# Nanobody variants against a cupin domain-containing protein

The target was a cupin domain-containing protein from a Deltaproteobacteria bacterium.

Target sequence: MTRDDRPLGNVANKLLFENELVRVWEMDLAPGERSDLHRHDLPYLLCVLEGSRVDAEIEGSGRVELPVQPGSVFFVPPGATETAINPSGERFREILIELKQASGIGAGFAAANVPAPPIARG

Starting nanobody, numbered sequentially: QVQLQESGGGLVMTGGSLRLSCAVSGRHSLIGAQAWFRQAPGKEREFVSGMDLLTGKTYSADSVKDRFTISRDKTKNTVYLQMNSLKPEDTAVYYCAALYFSPLGGEIQESLIQYWGQGTQVTVSS

Predicted complex (target, then binder):
Amino acid sequence: MTRDDRPLGNVANKLLFENELVRVWEMDLAPGERSDLHRHDLPYLLCVLEGSRVDAEIEGSGRVELPVQPGSVFFVPPGATETAINPSGERFREILIELKQASGIGAGFAAANVPAPPIARG
Amino acid sequence: QVQLQESGGGLVMTGGSLRLSCAVSGRHSLIGAQAWFRQAPGKEREFVSGMDLLTGKTYSADSVKDRFTISRDKTKNTVYLQMNSLKPEDTAVYYCAALYFSPLGGEIQESLIQYWGQGTQVTVSS
């Protein structure tokens, strides 16, 4: 079996939801497990459900170590080709939410006249 | 692969202003956020201000949020820190920082930083 012919896989393990605005995935990595090689063509949110660490081997940039905890959320630009790695001794799970209107991100959401958030009452 | 160069530090009187610059070069297209940190003598390095580069949203530490403003010139790949109403307690080495994974909703923890600049000294005298 040769690793040289491995195609790009999906950005995560399991597709959970998709419409015209978003595509939502779950990634679930056992201790020591690596994802498929994949490319992020869309900006995305990375929302951690479980685990303490996930690393990314990013083509052209090397290995990026990302300490996390349940509830961590990151916003990530598109363009990376990478493999995700769980180097820890515990399970890693995340929800990954791809934003489909990436070319107009910011501009598209701003043009939708999103009202100001309500003032929180303490 | 990504290089950060700070400039604009110096000596200023209490109440004065300075603008720091951080020029980014190299393979920077995957950078999700940039930030400023500072380290005063005998203190731990602390977060000052940050910007999510995809959305333009900014966050500043409470101690500086009404005096310091982070901004960006996309055409020059440069992030700025405008520091107004400077106080002696703002005296520190100021560091530019960059990271791939931008945390939403608050200040950026030092453990998330991928690249650091060399630092620029800011001294605020009485």

All structures and changes in binding came from computation, not experiment.

## 1. F101R and S102G

Predicted binding was much weaker with F101R and S102G in CDR3, and no reliable pose emerged. Binder Phe101 had packed against target Leu46, Val64, Leu66, Phe74 and Val76, while binder Ser102 formed a backbone-to-backbone hydrogen bond with target Phe75. Arginine probably suited that nonpolar patch poorly, and glycine may have loosened the loop.

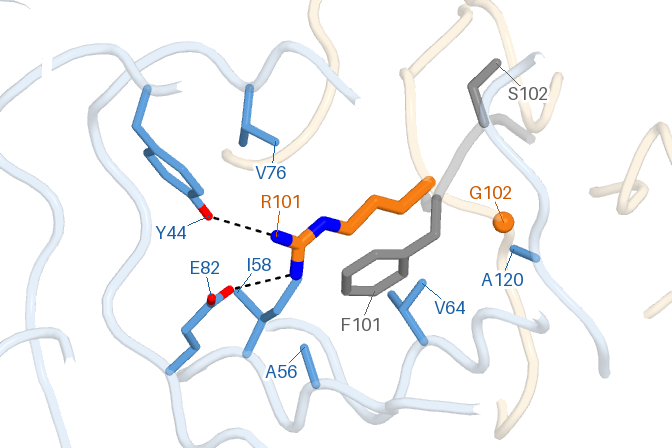
F101R and S102G with target Ile58, Val64 and Val76 (old side chains gray, new ones orange, target residues blue). Throughout, dashed lines are the polar contacts of just the one model drawn; the text goes by what most predictions agree on, which may be fewer bonds.

## 2. L30N and G32Y

The CDR1 replacements L30N and G32Y greatly weakened predicted binding, leaving the pose uncertain. Binder Leu30 had rested on target Gly79 and Ala80, and binder Gly32 only grazed target Pro77. Polar asparagine may have sacrificed packing, or tyrosine may have lacked room.

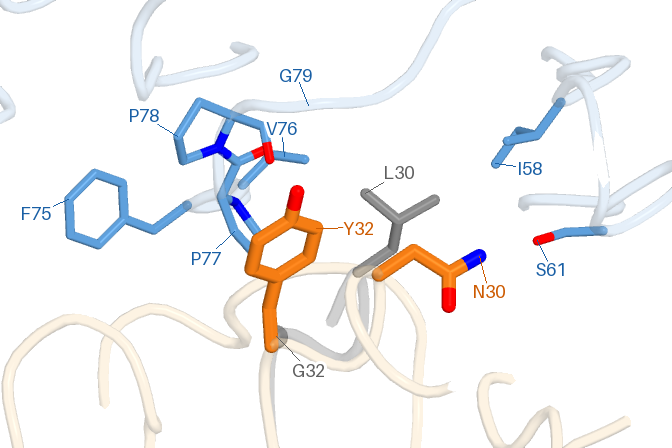
L30N and G32Y overlaid on the earlier pose, with target Pro77, Pro78 and Gly79.

## 3. S102W and P103W

With S102W and P103W in CDR3, predicted binding was far weaker and no dependable complex formed. Binder Pro103 had lain against target Phe74, beside the backbone bond from Ser102. Adjacent tryptophans plausibly crowded this close approach to the target strand.

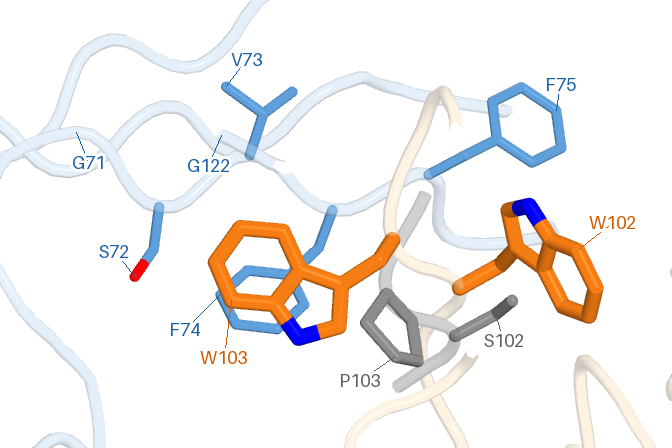
S102W and P103W with target Val73, Phe74 and Phe75.

## 4. F101P and S102G

Combining F101P with S102G made predicted binding much weaker, with no settled pose. Proline lacks phenylalanine's reach and restricts the backbone, so it probably could not cover the target's nonpolar patch. The glycine may also have contributed.

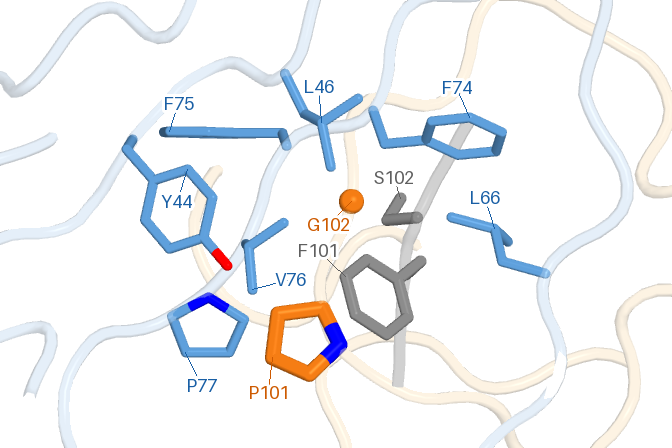
F101P and S102G overlaid on the earlier pose, with target Leu46, Leu66 and Phe74.

## 5. Y100I and F101Y

Y100I and F101Y in CDR3 gave stronger predicted binding, and this mutant became the running best. Binder Ile100 still packed on target Val64 but lost the hydrogen bond Tyr100 had made to target Ser61. Binder Tyr101 preserved Phe101's contacts, consistent with an aromatic ring suiting the patch.

Elsewhere in the binder, Arg27 gained hydrogen bonds to target Ser61 and the Glu59 backbone, Ser102 began packing on target Phe75, and Leu30 lost contact with target Gly79. Neither replacement could be credited alone.

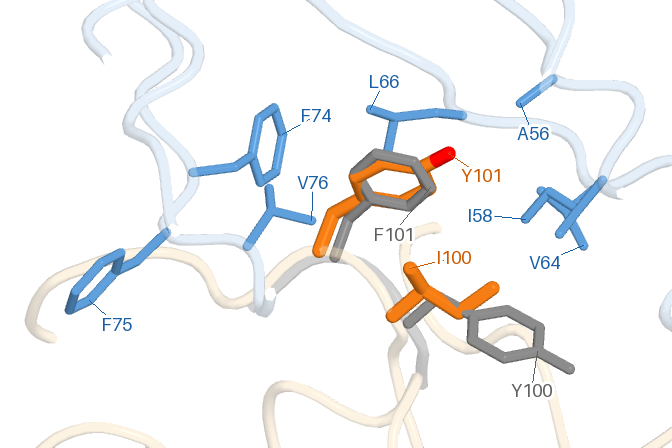
Y100I and F101Y with target Val64, Leu66, Phe74 and Val76.

## 6. L54F and S102G

Relative to mutant 5, L54F in CDR2 with S102G left predicted binding far weaker and the pose unresolved. Binder Leu54 had packed on target Phe75, Val76 and Pro77. A rigid ring may have fitted badly there, although S102G had appeared in earlier weakened mutants and could have been responsible.

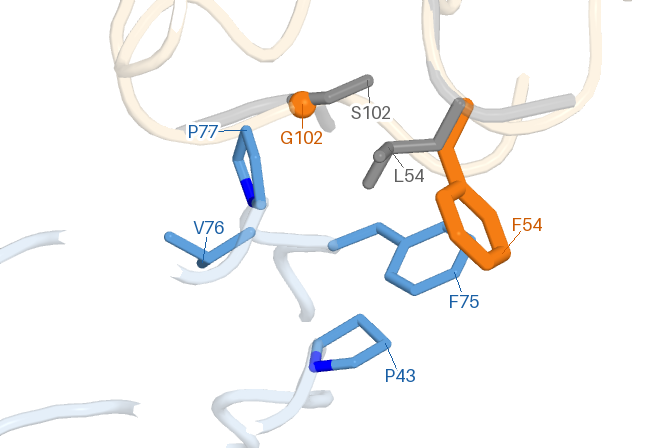
L54F and S102G overlaid on the earlier pose, with target Phe75, Val76 and Pro77.

## 7. L30N and L104F

Predicted binding became much weaker with L30N in CDR1 and L104F in CDR3, and the nanobody could not be placed reliably. Binder Leu30 had touched target Ala80, and binder Leu104 target Phe75. Added polarity at the former or bulk at the latter may have disturbed these nonpolar contacts.

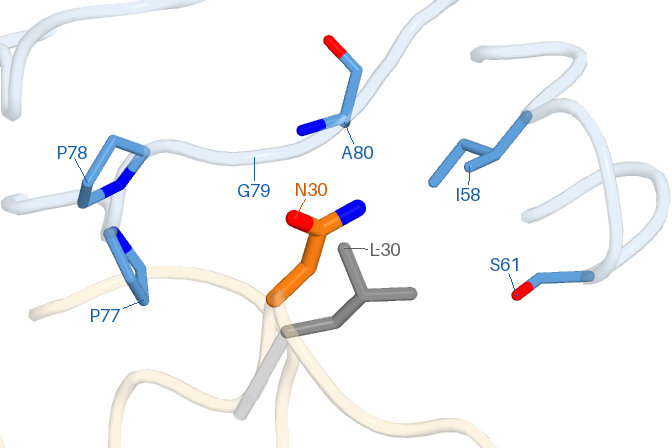
L30N overlaid on the earlier pose, with target Gly79 and Ala80.

## 8. Y101P and S111W

The CDR3 pair Y101P and S111W sharply weakened predicted binding and yielded no trustworthy pose. Binder Ser111 had only brushed target Pro67, whereas Tyr101 covered the nonpolar patch. Losing the ring was the likelier cause, though tryptophan's effect was not isolated.

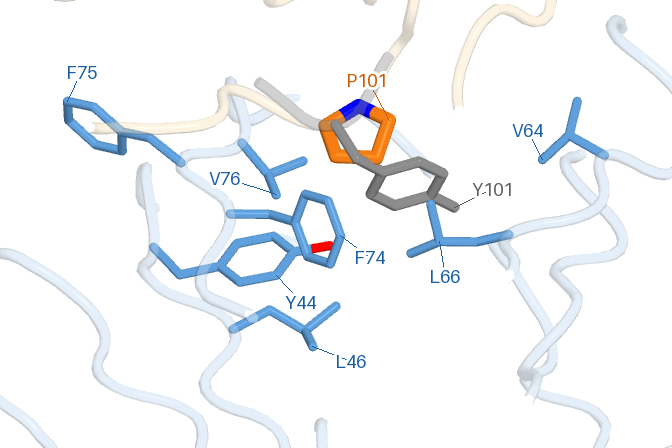
Y101P overlaid on the earlier pose, with target Leu46, Val64 and Phe74.

## 9. S102N and Y115K

For S102N with Y115K, both in CDR3, predicted binding was much weaker and the placement uncertain. Binder Ser102 had sat against target Phe75, where asparagine may have fitted less well. Binder Tyr115 had hardly reached target Val64, so any harm from lysine was probably indirect.

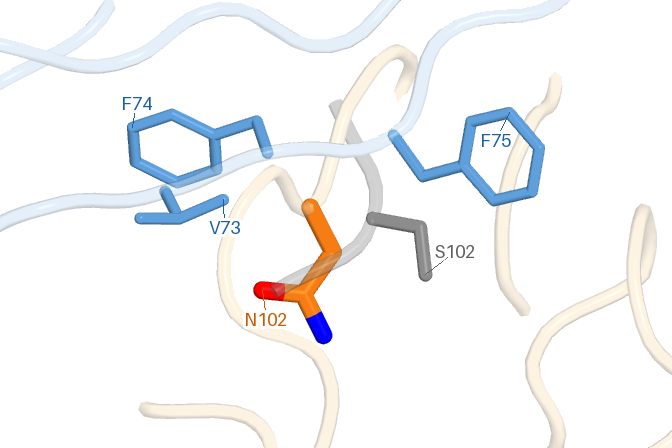
S102N overlaid on the earlier pose, with target Val73, Phe74 and Phe75.

## 10. I31V and L54M

I31V in CDR1 and L54M in CDR2 strengthened predicted binding, making this mutant the running best, with Ile100 and Tyr101 retained. Binder Val31, like isoleucine, only skimmed target Pro77, and binder Met54 kept the packing on target Phe75, Val76 and Pro77. The backbone of binder framework residue Gln1 gained a hydrogen bond to target Ser61. Flexible methionine may have fitted the surface better, but the nearly unchanged contacts offered little explanation.

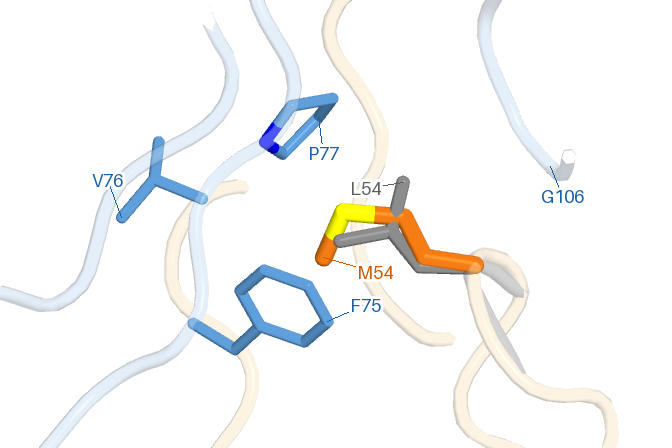
L54M with target Phe75, Val76 and Pro77, the earlier binder overlaid on the mutant's pose.

## 11. L30F and S102R

Against mutant 10, L30F and S102R produced far weaker predicted binding. Binder Phe30 reached target Ile58 and Gly79 as well as Ala80, and binder Arg102 kept the backbone bond and packing with target Phe75. However, the pose shifted: in the binder, Tyr101 lost target Val64, Thr55 lost target Phe75, and Gln1 traded its hydrogen bond to target Ser61 for packing. The larger side chains may have displaced the nanobody.

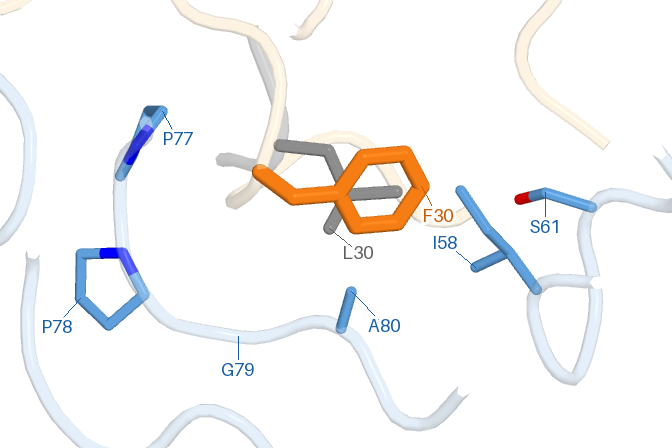
L30F with target Ile58, Gly79 and Ala80.

## 12. S111T and L112R

Predicted binding was considerably weaker after S111T and L112R in CDR3. Binder Thr111 stayed at the fringe of target Pro67. Binder Arg112 kept leucine's packing on target Pro67 and Phe74, added Leu66, and hydrogen-bonded to Ser72 and the Pro67 backbone. These gains did not explain the outcome, though partly burying a charge among nonpolar residues may have been costly.

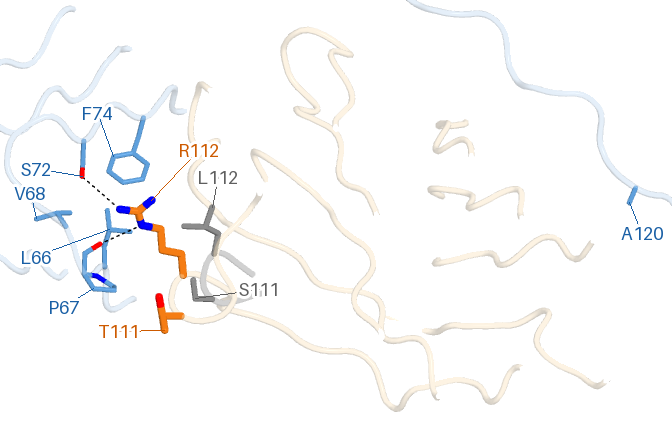
S111T and L112R with target Leu66, Pro67, Ser72 and Phe74.

## 13. L104F and L112P

Together, L104F and L112P made predicted binding much weaker, without a credible pose. Binder Leu104 had packed on target Val73 and Phe75, and binder Leu112 on target Pro67 and Phe74. Phenylalanine may have been too bulky, and proline may have distorted CDR3.

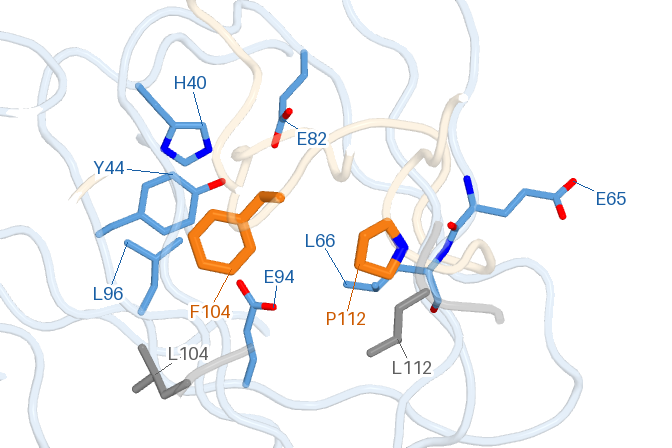
L104F and L112P overlaid on the earlier pose, with target Tyr44, Glu65 and Leu66.

## 14. L104R and Q109Y

Far weaker predicted binding followed L104R and Q109Y in CDR3, and the pose was undetermined. Binder Gln109 had made no consistent target contact, so the more direct suspect was arginine replacing leucine against nonpolar target Val73 and Phe75.

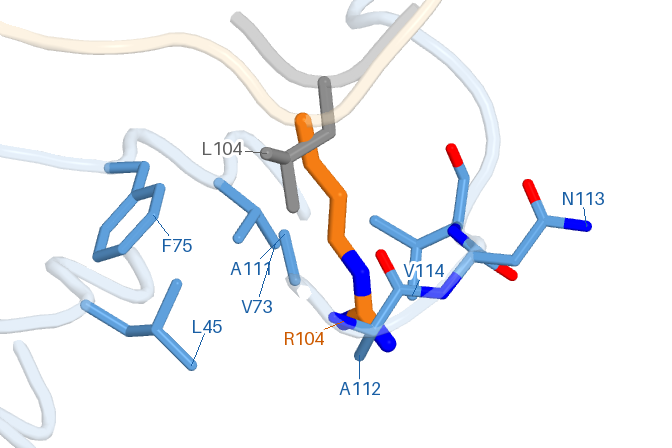
L104R overlaid on the earlier pose, with target Val73 and Phe75.

## 15. Y101N and S111A

With Y101N and S111A, predicted binding was much weaker and no reliable complex emerged. Alanine was a modest change at peripheral binder position 111. Small, polar asparagine probably could not replace Tyr101 on the target's nonpolar patch.

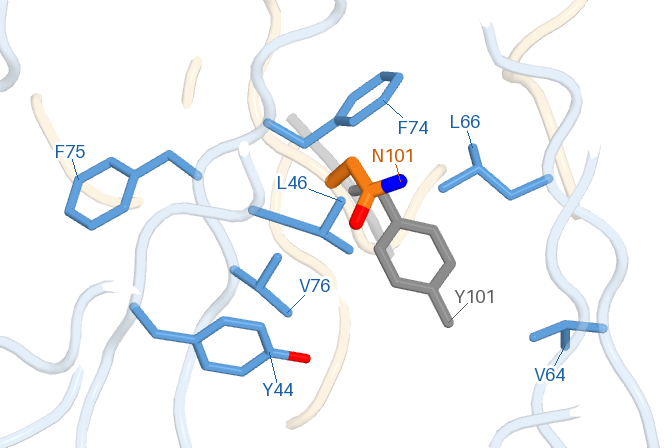
Y101N overlaid on the earlier pose, with target Leu46, Leu66 and Phe74.

## Final design and target preferences

Mutant 10 was the best overall, carrying I31V, L54M, Y100I and F101Y. Its interface was modelled with confidence, and its predicted binding was stronger than the starting nanobody's.

Final sequence: QVQLQESGGGLVMTGGSLRLSCAVSGRHSLVGAQAWFRQAPGKEREFVSGMDLMTGKTYSADSVKDRFTISRDKTKNTVYLQMNSLKPEDTAVYYCAALIYSPLGGEIQESLIQYWGQGTQVTVSS

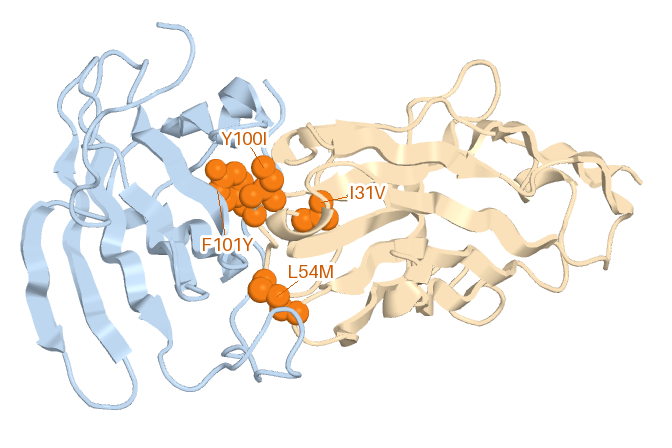
The final complex, with the target pale blue, the binder pale orange and side chains differing from the start as orange spheres.

Because replacements came in pairs, preferences at single positions remained inferences. The predictions favored an aromatic residue at binder position 101, covering target Leu46, Val64, Leu66, Phe74 and Val76, with isoleucine beside it at 100. They also favored keeping binder Ser102 bonded to the target Phe75 backbone and Pro103 against target Phe74. Medium-sized nonpolar binder residues completed the packing: Met54 on target Phe75 to Pro77, Leu104 on Val73 and Phe75, Leu112 on Pro67 and Phe74, and Leu30 on Ala80. At the edge, binder Gln1 and Arg27 hydrogen-bonded to target Glu59 to Ser61.

The predictions disfavored mutants that removed the ring at 101, replaced Ser102, or put charged, polar, aromatic or proline residues in place of the interface leucines, even when these added contacts.